# Mutations in a nanobody designed against a Meloidogyne incognita homeobox protein

The target was a homeobox domain-containing protein from the root-knot nematode Meloidogyne incognita, and the sequence used may represent just one domain.

Target sequence: MFSEKSLISLLEHRFSEQKYLASTERALLASQLKIRDGQVKTWFQNRRTKWRRKIDEEESKKKSERK

Starting nanobody (VHH): QVQLVESGGGLVQAGDSLRLSCAASGLTFSLYETGWFRQAPGREREFVASILRVGLTYYGTDSVKGRFAISRDNAKNTMYLQMNSLKPEDTAVYYCAATSSYDPLSDFDYWGQGTQVTVSS

Here is the predicted structure of the unmutated complex.
């Protein structure tokens, strides 16, 4: 059980609940995970980019399947 | 040249409603994720709500959820934020924003100049 896998799992769980964190929420989460506030900020930015891309890909796939 | 212009801000009393508008030129909102952010004095800019290109909406903290409603009229190239049951803690400059990019280094690329909302008790 690697601490990195546990960290990613906790971040993914929080992202499933909330796509955007206020600065106080981000700082609290960073403290709880014992990482820097900027690391949480960057992780969420990257994760939102993946999320947006996946939604766009799913919409594109739906259009292809209807044709 | 991209320009986002917010309007509809003002001074209101707690419990009042306001509707903010964001008109865009130089970009087509339907091709973008668009959203609202706010910044109170001495605080970082905070996410309020957004609309994805596919029309899904997302809201920030639970305190704005259920009181605020984001919408977009693609034919008018305009985005709205309906704010109900306003509280003094909603006092801030409200910014509209847009992003076309999947770039993880930049969340939102385009920003308006902001409109002041002040809620007195």
């Amino acid at each position: 059980m690697f601490s990195e896998k546990s960290l990613i799992s906790l971040l993914e769980h929080r992202f499933s609940e909330q796509k955007y964190l206020a600065s106080t929420e981000r700082a609290l989460l960073a403290s709880q995970l014992k990482i820097r506030d900027g690391q949480v900020k960057t992780w969420f930015q990257n994760r939102r980019t993946k999320w947006r891309r996946k939604i766009d890909e799913e919409e594109s796939k739906k259009k292809s399947e209807r044709k | 040249q991209v320009q986002l212009v917010e309007s509809g801000g003002g001074l209101v009393q707690a419990g009042d409603s306001l509707r903010l508008s964001c008109a865009a030129s130089g970009l087509t909102f339907s091709l973008y994720e668009t959203g609202w952010f706010r910044q109170a004095p001495g605080r970082e800019r905070e996410f309020v709500a957004s609309i994805l290109r596919v029309g899904l909406t997302y809201y920030g903290t639970d305190s704005v959820k259920g009181r605020f409603a984001i919408s977009r009229d693609n034919a008018k190239n305009t985005m709205y934020l309906q704010m109900n049951s306003l509280k003094p803690e909603d006092t801030a400059v409200y910014y509209c924003a847009a992003t076309s990019s999947y770039d993880p280094l930049s969340d939102f690329d385009y920003w308006g100049q902001g409109t002041q909302v002040t809620v007195s008790s």

The site was mostly helical and rich in basic residues. It centred on the target's helix running through Arg48, Trp51, Arg52 and Asp56, together with a loop carrying Lys19 and Tyr20. Residues are numbered sequentially along each chain, not by an antibody scheme.

All structures and effects on binding described here were predicted by a model, not measured in a laboratory. Each variant was made from the best design so far and compared with it.

## L52F + Y58W

In the binder's CDR2, Leu52 lay against the target's Trp51 and Ile55, and Tyr58 against its Lys19 and Trp51. With both enlarged, the modelled interface deteriorated, and the variant was dropped. No reliable pose emerged. The two larger side chains may have been too much to fit together around the target's Trp51.

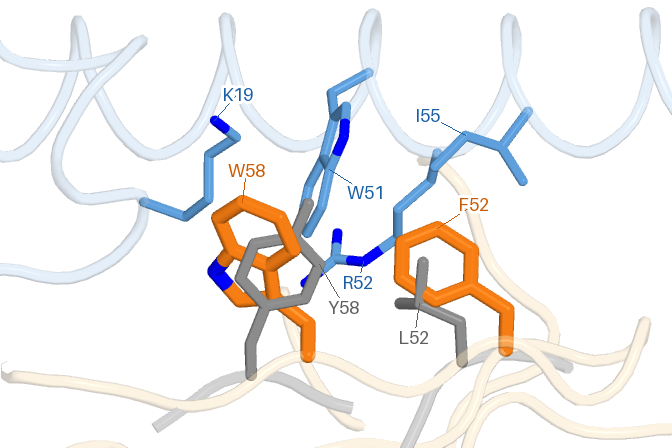
L52F + Y58W beside the target's Lys19, Trp51, Arg52 and Ile55, with old side chains in gray, new ones in orange and target residues in blue. Dashes in these pictures mark polar contacts in a single prediction; some don't hold up in repeat predictions, and the text doesn't count them.

## E33Q + L56I

The binder's Glu33, in CDR1, formed a salt bridge with the target's Arg52 and a hydrogen bond with its Tyr20. Leu56, in CDR2, had no lasting contact. This variant was expected to be a much weaker binder and could not be placed with confidence. Glutamine keeps glutamate's size without its charge, so losing the salt bridge was a plausible cause, although L56I was not tested separately.

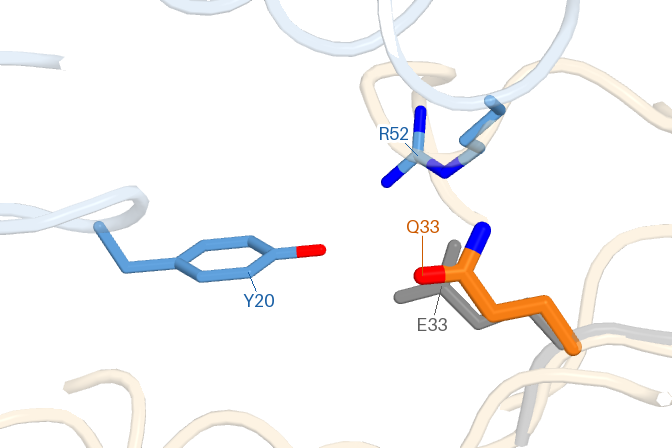
E33Q laid onto the earlier design's pose, with the target's Tyr20 and Arg52.

## Y58R + Y102W

The binder's Tyr58 touched the target's Lys19 and Trp51, while Tyr102, in CDR3, lay along the target's Arg52, Arg53 and Asp56 and hydrogen-bonded to the last. The modelled interface deteriorated sharply, leaving no trustworthy pose. Arginine may have been repelled by the target's Lys19, or tryptophan may have been too bulky against the helix.

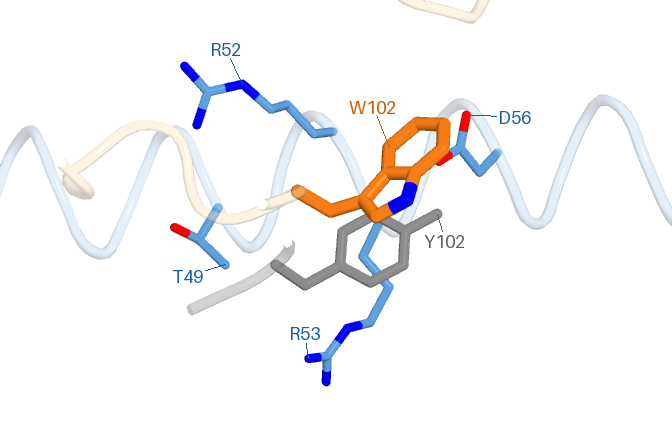
Y102W laid onto the earlier design's pose, with the target's Thr49, Arg52, Arg53 and Asp56.

## Y102L + D107A

These CDR3 mutations replaced the binder's Tyr102, which rested on the target's helix, and Asp107, which touched the target's Gln45 and formed salt bridges with its Arg48 and Arg52. Predicted binding was far weaker, and the pose was uncertain. Alanine cannot balance the arginines' charge, which made D107A a likely contributor.

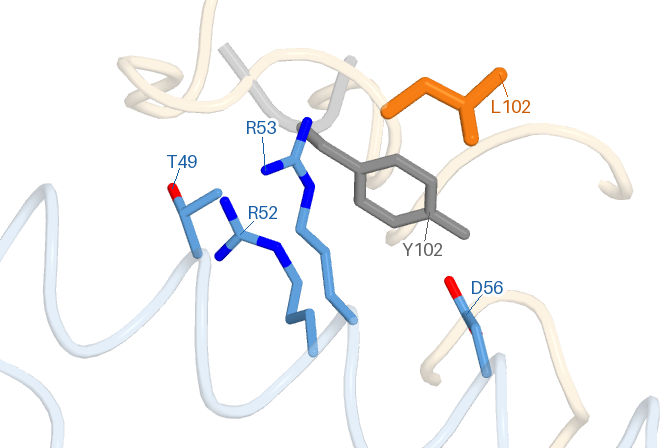
Y102L with the target's Thr49, Arg52, Arg53 and Asp56.

## S50D + R53I

In CDR2, the binder's Ser50 only grazed the target's Tyr20, and the binder's Arg53 paired with the target's Asp56. A much weaker binder was predicted, with no dependable placement. Isoleucine could not keep the salt bridge, and the new aspartate may have been costly to bury beside an aromatic ring.

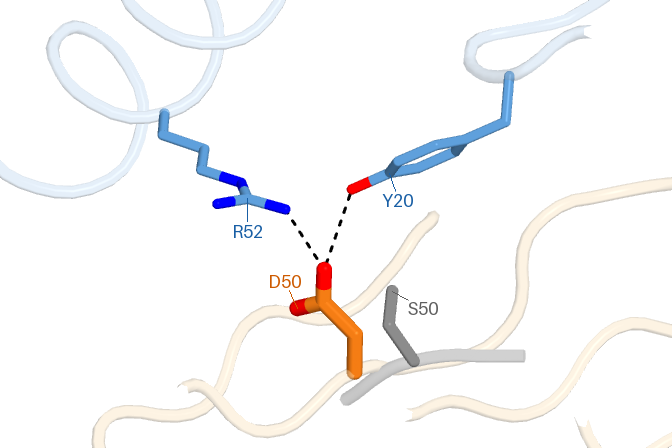
S50D with the target's Tyr20 and Arg52.

## R53Y + D107Y

Tyrosines replaced the binder's Arg53, which paired with the target's Asp56, and Asp107, which paired with the target's Arg48 and Arg52. The modelled interface deteriorated greatly, and the model could not settle on a pose. Removing complementary charges from both loops probably cost more than the rings could repay.

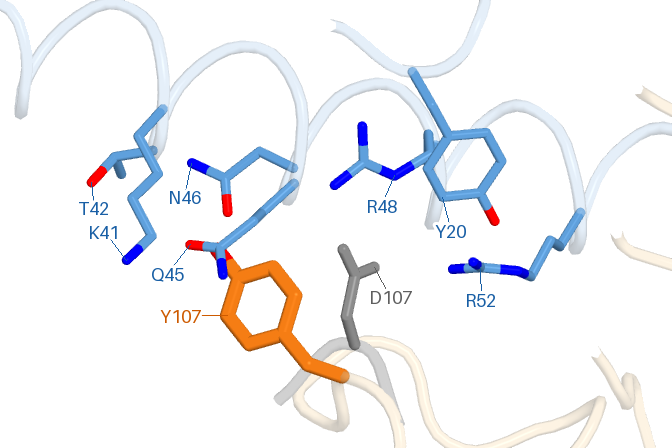
D107Y laid onto the earlier design's pose, with target residues including Tyr20, Gln45, Arg48 and Arg52.

## E33D + R53L

The binder's Glu33 reached the target's Tyr20 and Arg52, and its Arg53 reached the target's Asp56. This variant was also expected to bind far more weakly and had no convincing pose. Aspartate kept the negative charge but may have been too short, while leucine gave up a salt bridge. Either could have been responsible.

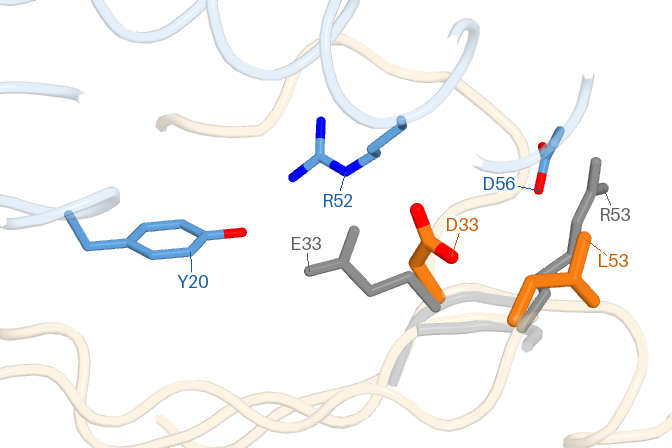
E33D + R53L laid onto the earlier design's pose, with the target's Tyr20, Arg52 and Asp56.

## S100K + S101N

Neither of these serines in the binder's CDR3 had a consistent contact with the target. The modelled interface was essentially unchanged, so the starting design was retained. The new lysine and asparagine also stayed clear of the target.

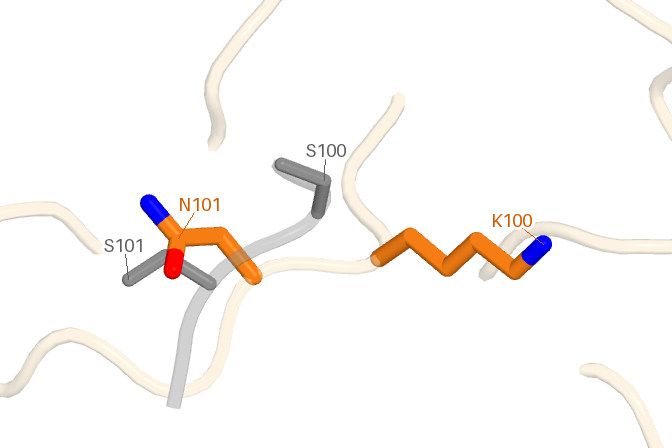
S100K + S101N, with no target residue close enough to be drawn.

## Y102F + D103S

The binder's Tyr102 lay on the target's Arg52, Arg53 and Asp56, and neighbouring Asp103 just brushed the target's Thr49. Predicted binding stayed about level, and the variant was not adopted. Neither new residue held a steady contact. The tyrosine's contacts therefore seemed dispensable, at least alongside D103S, which cast more suspicion on the mutations paired earlier with Y102W and Y102L.

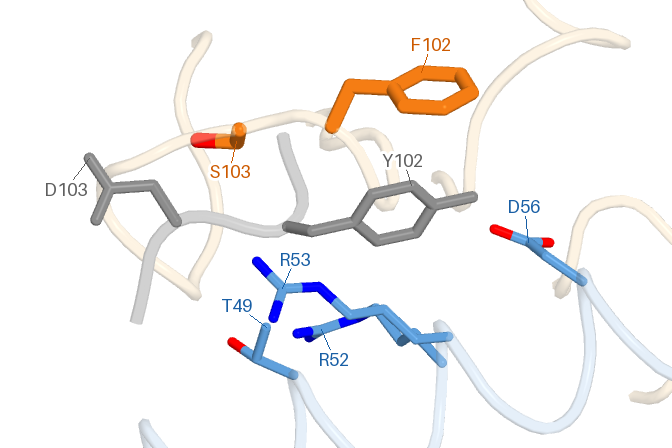
Y102F + D103S with the target's Thr49, Arg52, Arg53 and Asp56.

## Y32K + L105T

The binder's Tyr32, in CDR1, and Leu105, in CDR3, had no persistent contact with the target. The modelled interface improved, and both mutations were carried forward.

Lys32 formed a salt bridge with the target's Asp56, and Thr105 lightly touched its Asn46. The binder's Thr99 also came to rest against the target's Arg52. The new charge pair was the most evident explanation, though the two mutations were not separated.

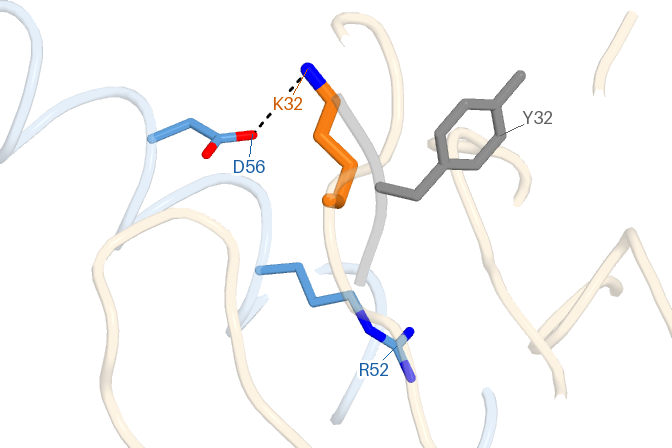
Y32K with the target's Arg52 and Asp56.

## E33Y + S106K

The binder's Glu33 paired with the target's Arg52, and Ser106, in CDR3, made a backbone hydrogen bond to the target's Thr49. Expected binding fell steeply, and no pose was well supported. Removing an acid and adding a lysine probably both worked against binding to this arginine-rich helix.

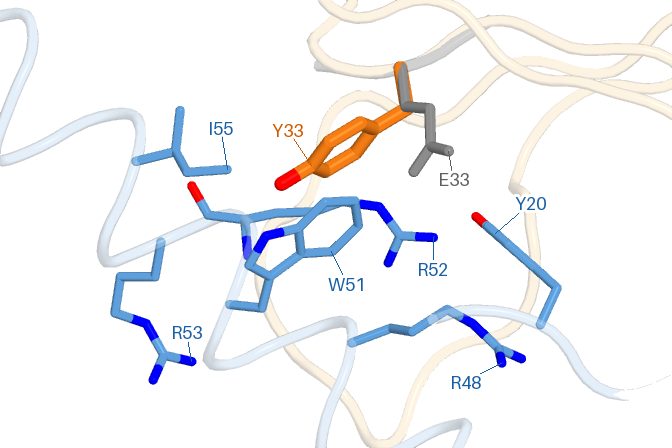
E33Y laid onto the earlier design's pose, with target residues including Tyr20, Trp51 and Arg52.

## Y58F

This mutation removed only the hydroxyl from the binder's Tyr58, which sat against the target's Lys19 and Trp51. The modelled interface deteriorated severely, and the binder's placement became unreliable. No hydrogen bond had been assigned to that hydroxyl, so the contacts did not explain the loss.

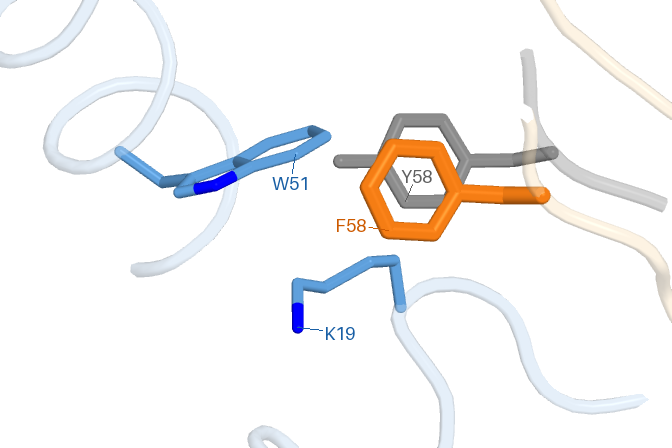
Y58F with the target's Lys19 and Trp51.

## E33F + F108Y

The binder's Glu33 engaged the target's Arg52 and Tyr20, and Phe108, in CDR3, also leaned on that tyrosine. The variant was predicted to be a far weaker binder, without a credible pose. Loss of the glutamate's salt bridge again offered a reason, although the hydroxyl added at binder position 108 may have contributed.

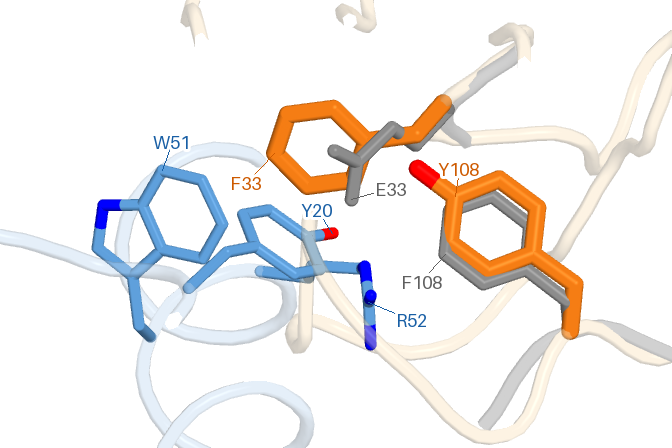
E33F + F108Y laid onto the earlier design's pose, with the target's Tyr20, Trp51 and Arg52.

## L52F + Y58L

The binder's Leu52 and Tyr58 both met the target's Trp51, with Leu52 also touching the target's Ile55 and Tyr58 its Lys19. This variant was expected to be a stronger binder and became the best design so far.

Phe52 kept the old contacts and added the target's Arg52, while Leu58 likewise added the target's Tyr20. The binder's Leu56 now reached the target's Trp51, and its Arg53 switched partners from the target's Asp56 to Glu59. The binder's Glu33 lost its hydrogen bond to the target's Tyr20, and Val54 left the target's Ile55.

L52F had fared badly alongside Y58W, so the smaller leucine may have allowed a closer hydrophobic fit around the target's Trp51.

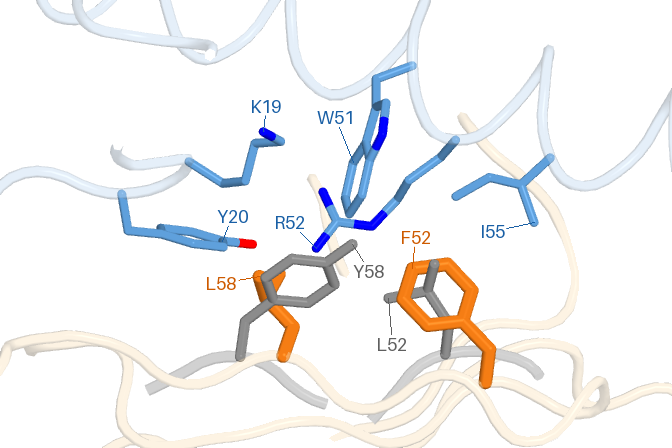
L52F + Y58L with the target's Lys19, Tyr20, Trp51, Arg52 and Ile55.

## E33T + D107E

The binder's Glu33 and Asp107 shared the target's Arg52 as a salt-bridge partner. Asp107 also paired with the target's Arg48 and by now hydrogen-bonded to its Tyr20. The modelled interface deteriorated drastically, with no secure pose. Threonine removed one charge, and the longer glutamate may have misplaced the other.

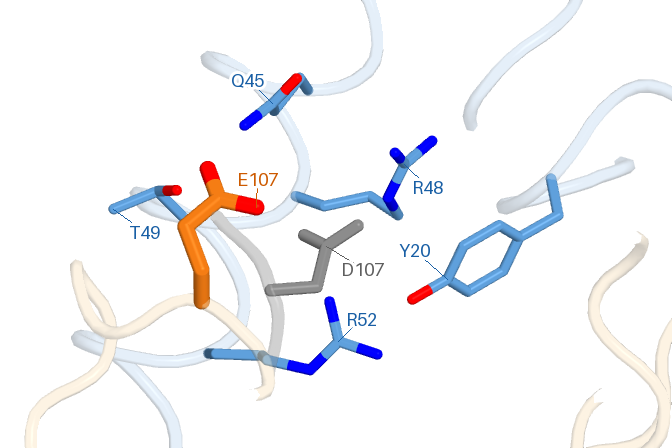
D107E laid onto the earlier design's pose, with the target's Tyr20, Gln45, Arg48, Thr49 and Arg52.

## K32Y + F52L

These mutations restored two starting residues. The binder's Lys32 had paired with the target's Asp56, and Phe52 had covered the target's Trp51, Arg52 and Ile55. A weaker binder was predicted, so Lys32 and Phe52 stayed.

Tyr32 made no steady contact, and Leu52 touched only the target's Trp51. The binder's Arg53 returned from the target's Glu59 to Asp56, and Val54 regained the target's Ile55. The framework's Glu44 also came near the target's like-charged Asp37. The result suggested that Lys32, Phe52 or both had been helping.

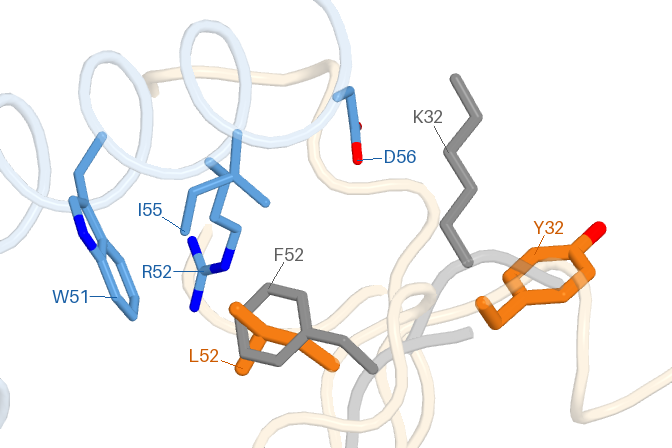
K32Y + F52L with the target's Trp51, Arg52, Ile55 and Asp56.

## F52Y + D107Y

The binder's Phe52 lay on the target's Trp51, Arg52 and Ile55, and Asp107 engaged the target's Tyr20, Arg48 and Arg52. Predicted binding weakened greatly, and the pose was left in doubt. Losing the aspartate's salt bridges was a likely cause, perhaps compounded by a hydroxyl entering a largely hydrophobic patch.

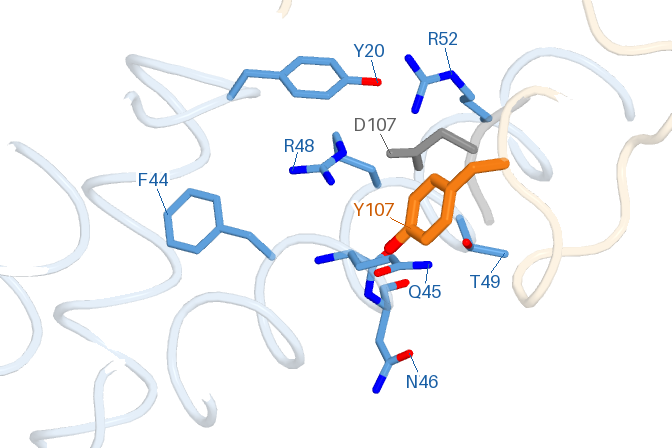
D107Y laid onto the earlier design's pose, with target residues including Tyr20, Gln45, Arg48 and Arg52.

## S101N

The binder's Ser101, in CDR3, made no regular contact with the target. The modelled interface improved, and the mutation was kept. Asn101 had no steady contact either, so the contacts did not explain the gain. An effect on loop shape was possible, but it would have depended on context, since S100K + S101N had made no difference earlier.

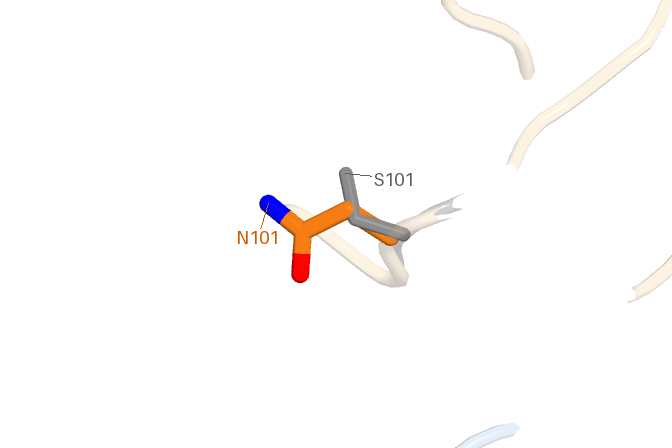
S101N, with no target residue close enough to be drawn.

## The resulting design

The best design overall carried Y32K + L52F + Y58L + S101N + L105T. It was expected to be a much stronger binder than the starting nanobody, although confidence in its modelled interface was only moderate.

Final sequence: QVQLVESGGGLVQAGDSLRLSCAASGLTFSLKETGWFRQAPGREREFVASIFRVGLTLYGTDSVKGRFAISRDNAKNTMYLQMNSLKPEDTAVYYCAATSNYDPTSDFDYWGQGTQVTVSS

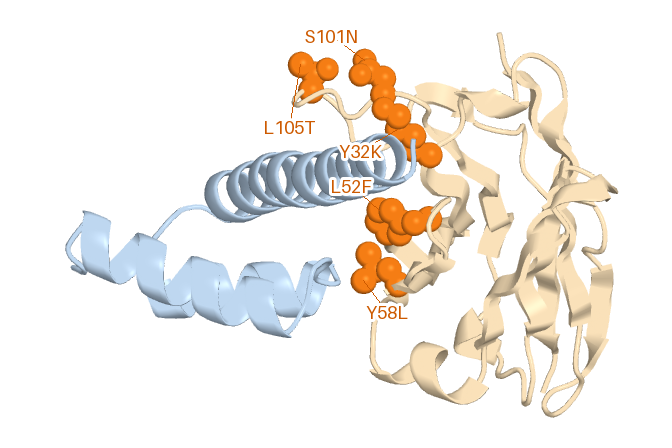
The whole final complex, with the target in pale blue, the binder in pale orange and side chains that differ from the start as orange spheres.

## What the predictions favored for this target

The predictions favored acids facing the target's arginines: binder Glu33 against Arg52, and binder Asp107 against Arg48 and Arg52. Every variant that altered either fared far worse, even when it swapped one acid for the other, though each also carried another mutation. Farther along the helix, the target's Asp56 and Glu59 suited basic partners, the binder's Lys32 and Arg53.

Around the target's Trp51, the preferred hydrophobic pair was binder Phe52 with Leu58, supported by Leu56. In the framework, Phe37 and Phe47 rested on the target's Tyr20, and Glu44 paired with its Arg26. In CDR3, Tyr102 lay along the helix but appeared more tolerant of change, Thr105 made a backbone hydrogen bond to the target's Gln45, and Asn101 was favored for no visible reason.

The predictions argued against changing the binder's Glu33 or Asp107, trading its Arg53 for an uncharged residue, or placing tryptophan, arginine or phenylalanine at its position 58. Of these, only Y58F was tested alone.